Edits to a nanobody against a HEPN domain protein

The target is a HEPN domain-containing protein from Euryarchaeota.

Target sequence: MGDEEILMEKAVRKLEAARTLCEHGFYGDAVSRAYYAMFFAARALLSRRNIYPKTHRGLISQFGLKFVKNGGFQKEIFDILLRAYEDREEADYGILSEIDQKEAIIIIKGALKFVEECKTFR

Starting nanobody, numbered sequentially along the chain: EVQLVESGGGLVQPGGSLRLSCAASGFPISSGYMSWVRQAPGKGLEWIGRIGMFGFIRYNPSLQSLVTISRDNSKNTLYLQMNSLRAEDTATYYCARREPVGDGIIYWGQGTTVTVSS

All structures and binding outcomes here come from computation, and none is measured.

What do G55K and F56H do in the binder's CDR2 loop? Predicted affinity falls sharply, so the starting design remains the parent sequence. There, Gly55 makes a backbone hydrogen bond to target Glu86, and Phe56 lies against target Asp79, Leu82, Arg83 and Glu86. The variant cannot be placed reliably. Lysine may strain the loop and histidine may cover the helix less well, but their effects cannot be separated.

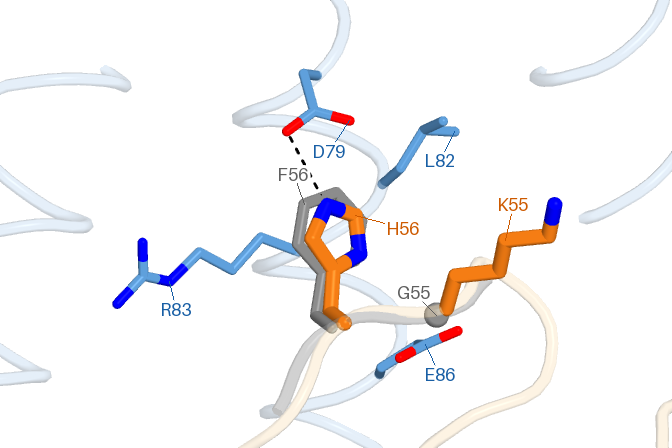
G55K and F56H beside target Asp79, Leu82, Arg83 and Glu86, with old side chains gray, new ones orange and target residues blue. Dashes in these pictures mark polar contacts in a single prediction; the text counts only contacts that most of the models share.

How does I106Y in CDR3 fare? It is expected to help, and it enters the parent sequence. Tyrosine keeps isoleucine's contacts with target loop residues Ile95 and Leu96 and adds a hydrogen bond to the Ile95 backbone. A ring with a polar tip plausibly suits a loop offering both greasy side chains and exposed backbone. Meanwhile, binder Arg58 trades salt bridges with target Asp100 and Glu103 for a hydrogen bond to the target's Glu98 backbone.

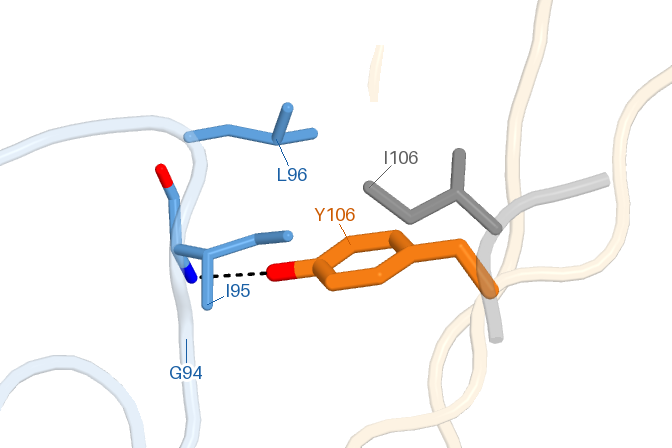
I106Y beside target Gly94, Ile95 and Leu96.

What happens with R50K and F54G in CDR2, plus G104V in CDR3? The calculation strongly disfavors this step, and it is dropped. In the parent sequence, Arg50 forms salt bridges with target Glu86, Asp87 and Glu90, Phe54 nestles against target Ile60, Leu82, Tyr85 and Glu86, and Gly104 grazes target Tyr93. No dependable complex emerges for the variant. Removing the phenyl ring is a likely cost, though any of the edits could contribute.

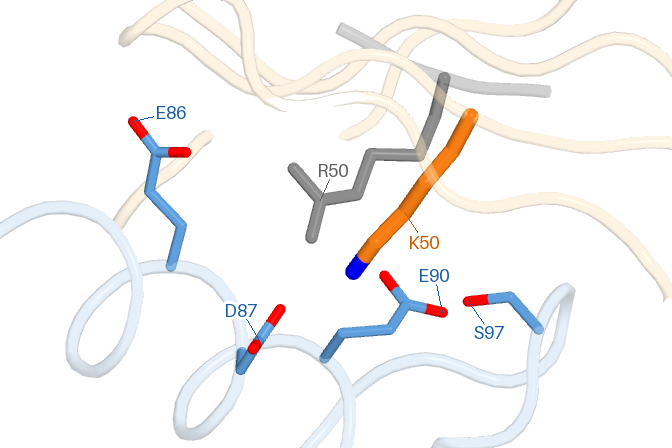
R50K beside target Glu86, Asp87, Glu90 and Ser97.

What comes of pairing F56W with Y106V? Predicted affinity is far lower, and the parent sequence stands. The variant's placement is uncertain, so only the old contacts offer clues. Valine cannot supply binder Tyr106's side-chain hydrogen bond to target Ile95, and tryptophan may be too bulky for Phe56's place beside target Leu82 and Arg83.

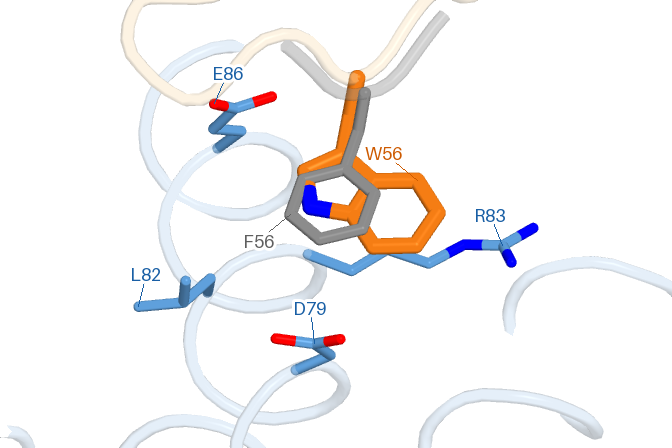
F56W beside target Asp79, Leu82, Arg83 and Glu86.

How does the complex respond to F56Y with the CDR3 edit R98L? They are predicted to destabilize it greatly and are not kept. Binder Tyr56 retains most of the ring's contacts and hydrogen-bonds to the backbone of target Asp79. Binder Leu98, however, loses arginine's salt bridge to target Glu89 and only skims Tyr93 and Gly94, where arginine fits closely. Losing a positive charge beside an acidic helix seems the likelier cause.

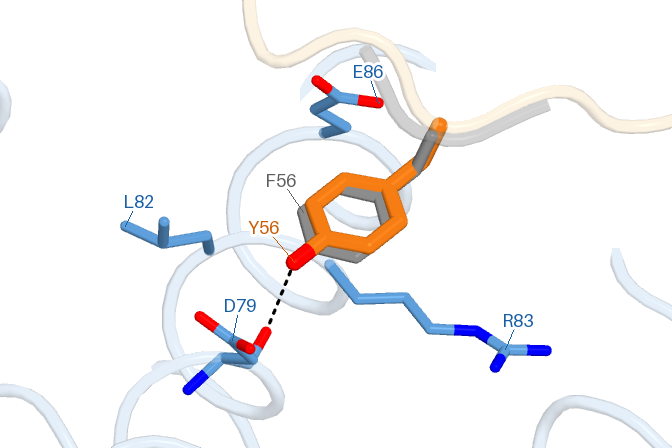
F56Y beside target Asp79, Leu82, Arg83 and Glu86.

What about R50Q, R98G and G102K together? They are expected to hurt badly and are set aside. Binder Gln50 loses the salt bridges to target Glu86, Asp87 and Glu90, while Gly98 has no lasting contact with the target. Lys102 in CDR3, like the glycine it replaces, merely brushes target Tyr93. Positive charge apparently needs to sit where it can reach the acidic side chains.

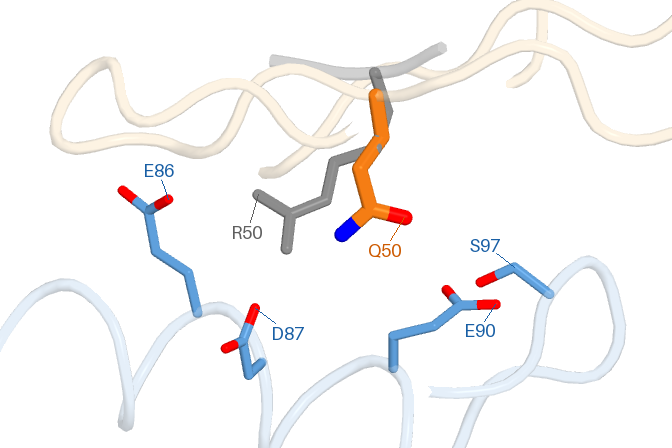
R50Q beside target Glu86, Asp87, Glu90 and Ser97.

Where do F54L and the CDR3 edit V101F lead? Predicted affinity falls steeply, leaving the parent sequence in place. Binder Leu54 still meets target Leu82 and Glu86 but no longer reaches Ile60 or Tyr85. Binder Phe101 loses valine's backbone hydrogen bond to target Glu89 and makes only glancing contact with Glu89 and Tyr93. Both positions stay hydrophobic, which suggests that shape matters too.

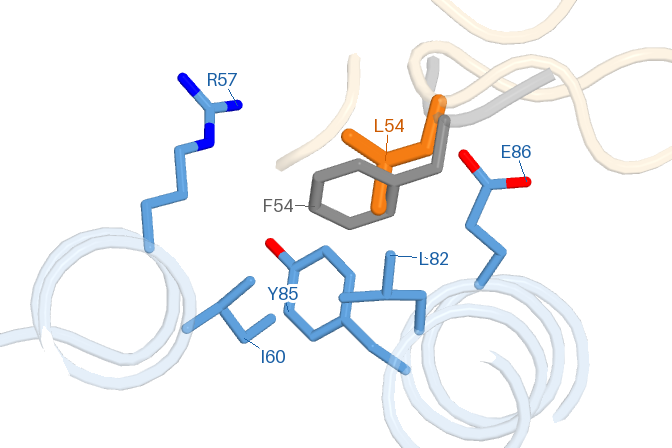
F54L beside target Arg57, Ile60, Leu82, Tyr85 and Glu86.

What is the effect of Y33I in CDR1 with D103S in CDR3? Predicted affinity rises, and both edits are carried forward. Binder Ile33 rests against target Glu90, whereas tyrosine meets Glu86 and Glu89. Neither aspartate nor serine at binder position 103 makes persistent contact, though removing a negative charge may ease repulsion from this acidic surface. Elsewhere, binder Val37 reaches target Leu96 and Arg58 regains target Asp100, but Arg50 loses its salt bridges to target Glu86 and Glu90. These mixed changes do not clearly explain the gain.

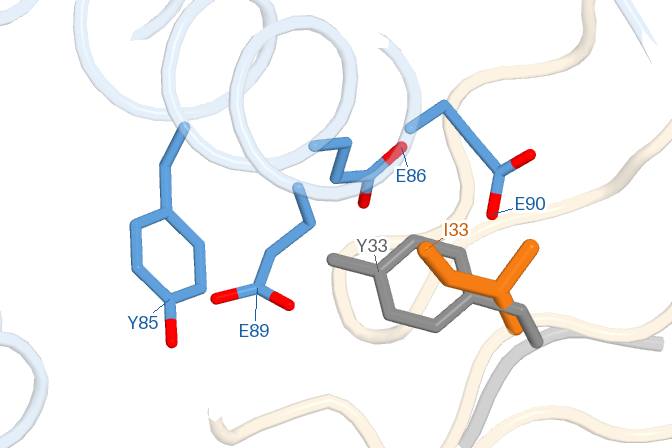
Y33I beside target Tyr85, Glu86, Glu89 and Glu90.

How does F54L fare alongside Y106P? The pair is heavily disfavored by the calculation and is discarded. The model finds no convincing arrangement for it. Proline removes the binder ring that covers target Gly94, Ile95 and Leu96, along with its hydrogen bond, and may distort CDR3. Leucine at position 54 probably again covers less of the target.

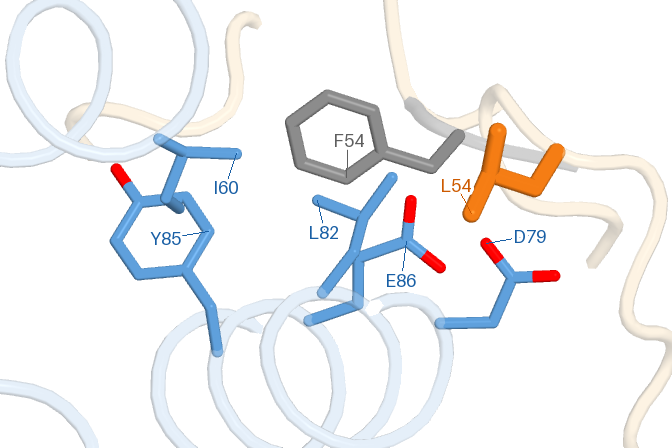
F54L beside target Ile60, Asp79, Leu82, Tyr85 and Glu86.

What follows from R58K, R98M and Y106E? Predicted affinity is much lower, so none is retained. Binder Lys58 pairs with target Asp87 and Glu90 instead of Asp100 and Glu103. Binder Met98 touches target Tyr93 and Leu96 but gives up the salt bridges to Glu89 and Glu90. Glu106 disengages from the target, and binder Val37 and Trp108 both lose target Leu96. A carboxylate is probably a poor partner for that hydrophobic loop, although this step does not isolate it.

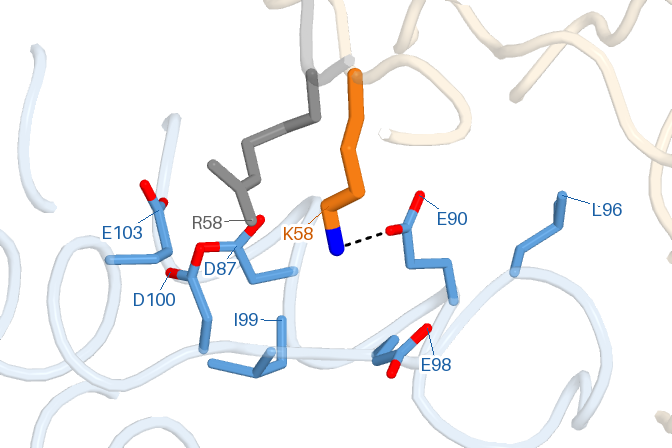
R58K beside target Asp87, Glu90, Asp100 and Glu103.

What does F54I do by itself? It is predicted to destabilize the complex severely, and Phe54 stays. The phenyl ring spans target Ile60, Leu82, Tyr85 and Glu86, while isoleucine keeps only Leu82. The backbone hydrogen bonds from binder positions 54 and 55 to target Glu86 also disappear, as does Phe56's contact with it. This lone edit suggests that the broad, flat ring both covers a hydrophobic patch and seats the surrounding loop.

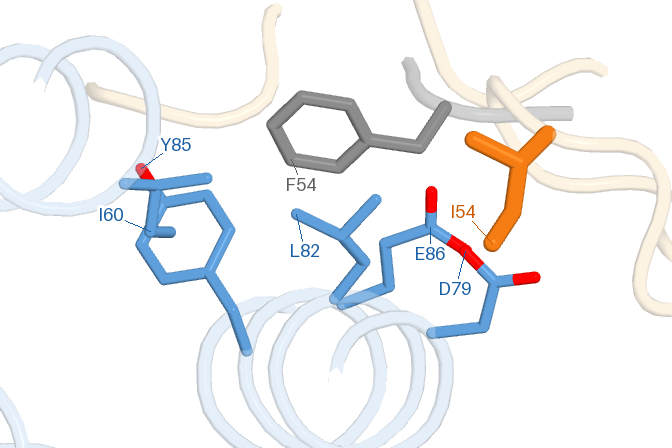
F54I beside target Ile60, Asp79, Leu82, Tyr85 and Glu86.

How do R50T, F56D and R58H affect the design? Predicted affinity falls a long way, and the parent sequence is unchanged. The variant has no trustworthy modelled position. The edits remove binder arginines that pair with target Asp87, Asp100 and Glu103, and put an acid where Phe56 lies beside target Asp79 and Glu86. Poorer charge matching and lost ring contact are both plausible causes.

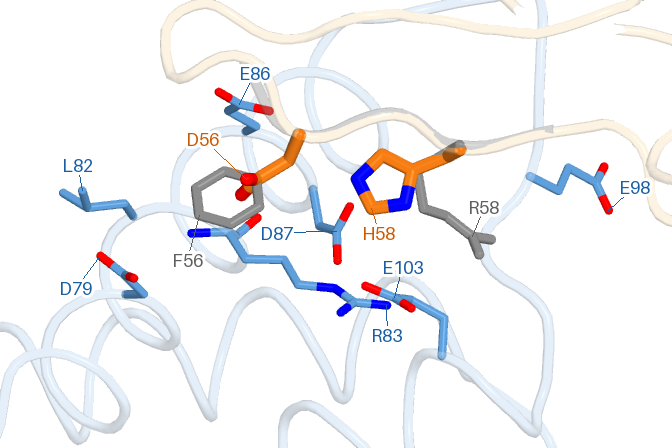
F56D and R58H, laid onto the parent sequence's pose, beside target Asp79, Leu82, Arg83, Glu86, Asp87, Glu98 and Glu103.

What happens with V101D alone? Predicted affinity is about the same, and the parent sequence keeps valine. Either residue makes only faint contact with target Glu89, which may explain why even an added acid is tolerated. Binder Ile33 loses target Glu90 and Tyr106 loses target Gly94, with no evident cost.

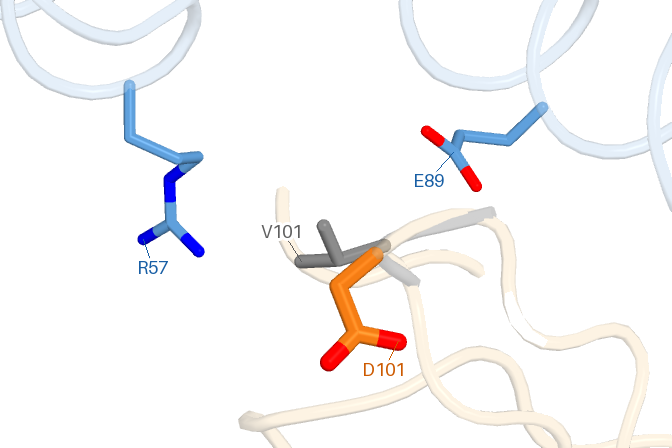
V101D beside target Arg57 and Glu89.

What do I33Y, M53I and R58N do together? They are predicted to stabilize the complex, and all join the parent sequence. The restored binder Tyr33 lies against target Glu86 and Glu89 and hydrogen-bonds to Glu89. In CDR2, Ile53 keeps the backbone hydrogen bond to target Glu86 but loses methionine's contact with Tyr85. Asn58 exchanges salt bridges to target Asp100 and Glu103 for a hydrogen bond to Glu103, and removes a positive charge near target Arg83. Binder Arg50 switches its bonding from target Asp87 to Glu90 and Ser97. Reduced repulsion and the new hydrogen bonds may contribute, but no single edit can be credited.

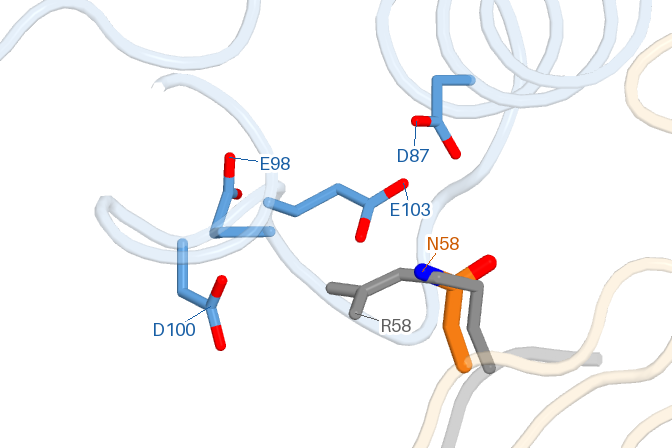
R58N beside target Asp87, Glu98, Asp100 and Glu103.

How does I53T fare with P100Y in CDR3? This step is expected to hurt and is not adopted. Binder Thr53 keeps the backbone bond to target Glu86 and adds a hydrogen bond to target Arg57. Binder Tyr100 also leans on Arg57, whereas proline only grazes target Glu89. However, the hydrogen bonds from binder Tyr33 to target Glu89 and from Asn58 to target Glu103 vanish, perhaps outweighing the new contacts.

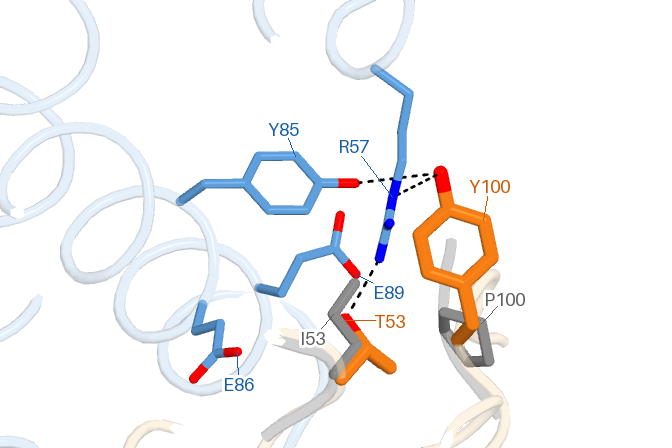
I53T and P100Y beside target Arg57, Tyr85, Glu86 and Glu89.

What does Y106S do on its own? Predicted affinity is far lower, so tyrosine remains. Serine loses both the contact with target Ile95 and Leu96 and the hydrogen bond to the Ile95 backbone. Binder Arg50 gains salt bridges to target Glu86 and Asp87 without making up the difference. A hydroxyl alone seems insufficient: the ring probably supplies both reach and hydrophobic surface.

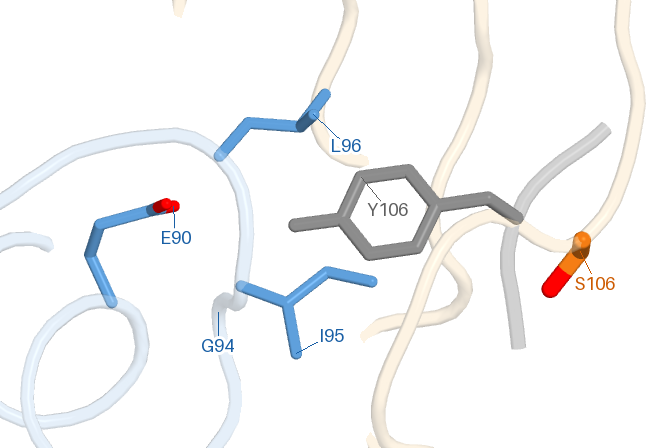
Y106S beside target Glu90, Gly94, Ile95 and Leu96.

What results from R50K with Y106Q? The calculation strongly disfavors the pair, and neither edit is kept. Binder Lys50 forms a salt bridge with target Glu86 but loses arginine's links to Glu90 and Ser97. Gln106 finds no stable partner on the target, and binder Trp108 parts from target Leu96. This resembles the serine result, so the lysine's own effect remains unclear.

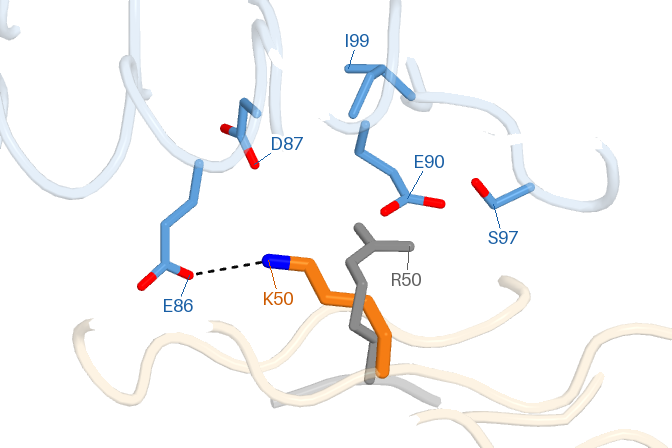
R50K beside target Glu86, Asp87, Glu90, Ser97 and Ile99.

The best design overall carries M53I, R58N, D103S and I106Y. Its predicted affinity is far higher than that of the start, and its interface is modelled with confidence.

Final sequence: EVQLVESGGGLVQPGGSLRLSCAASGFPISSGYMSWVRQAPGKGLEWIGRIGIFGFINYNPSLQSLVTISRDNSKNTLYLQMNSLRAEDTATYYCARREPVGSGIYYWGQGTTVTVSS

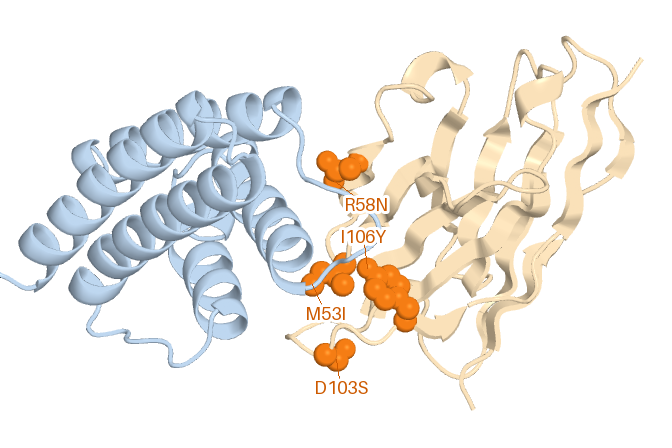
The whole final complex, with the target pale blue, the binder pale orange and side chains that differ from the start as orange spheres.

Against this target, the predictions favor aromatic rings on the hydrophobic patches. Binder Phe54 covers the helical surface around target Ile60, Leu82 and Tyr85, with Phe56 alongside at Leu82 and Arg83. Binder Tyr106 covers target Ile95 and Leu96 while bonding to the loop's backbone, and framework Trp47 and Trp108 also meet Leu96. Single edits support Phe54 and Tyr106 most directly, whereas Phe56 is only ever changed in combination.

For the acidic helix, the predictions favor arginines at binder positions 50 and 98, within reach of target Glu90 and its neighbors, and a CDR2 shape that presents the backbone of residues 53 to 55 to target Glu86. The best predicted combination also has Tyr33 bonding to target Glu89, a neutral Asn58 bonding to target Glu103, and serine at binder position 103. The calculations argue against smaller or aliphatic side chains at binder position 54, against small or nonaromatic polar ones at 106, and against combinations that remove Arg50, Phe56 or Arg98.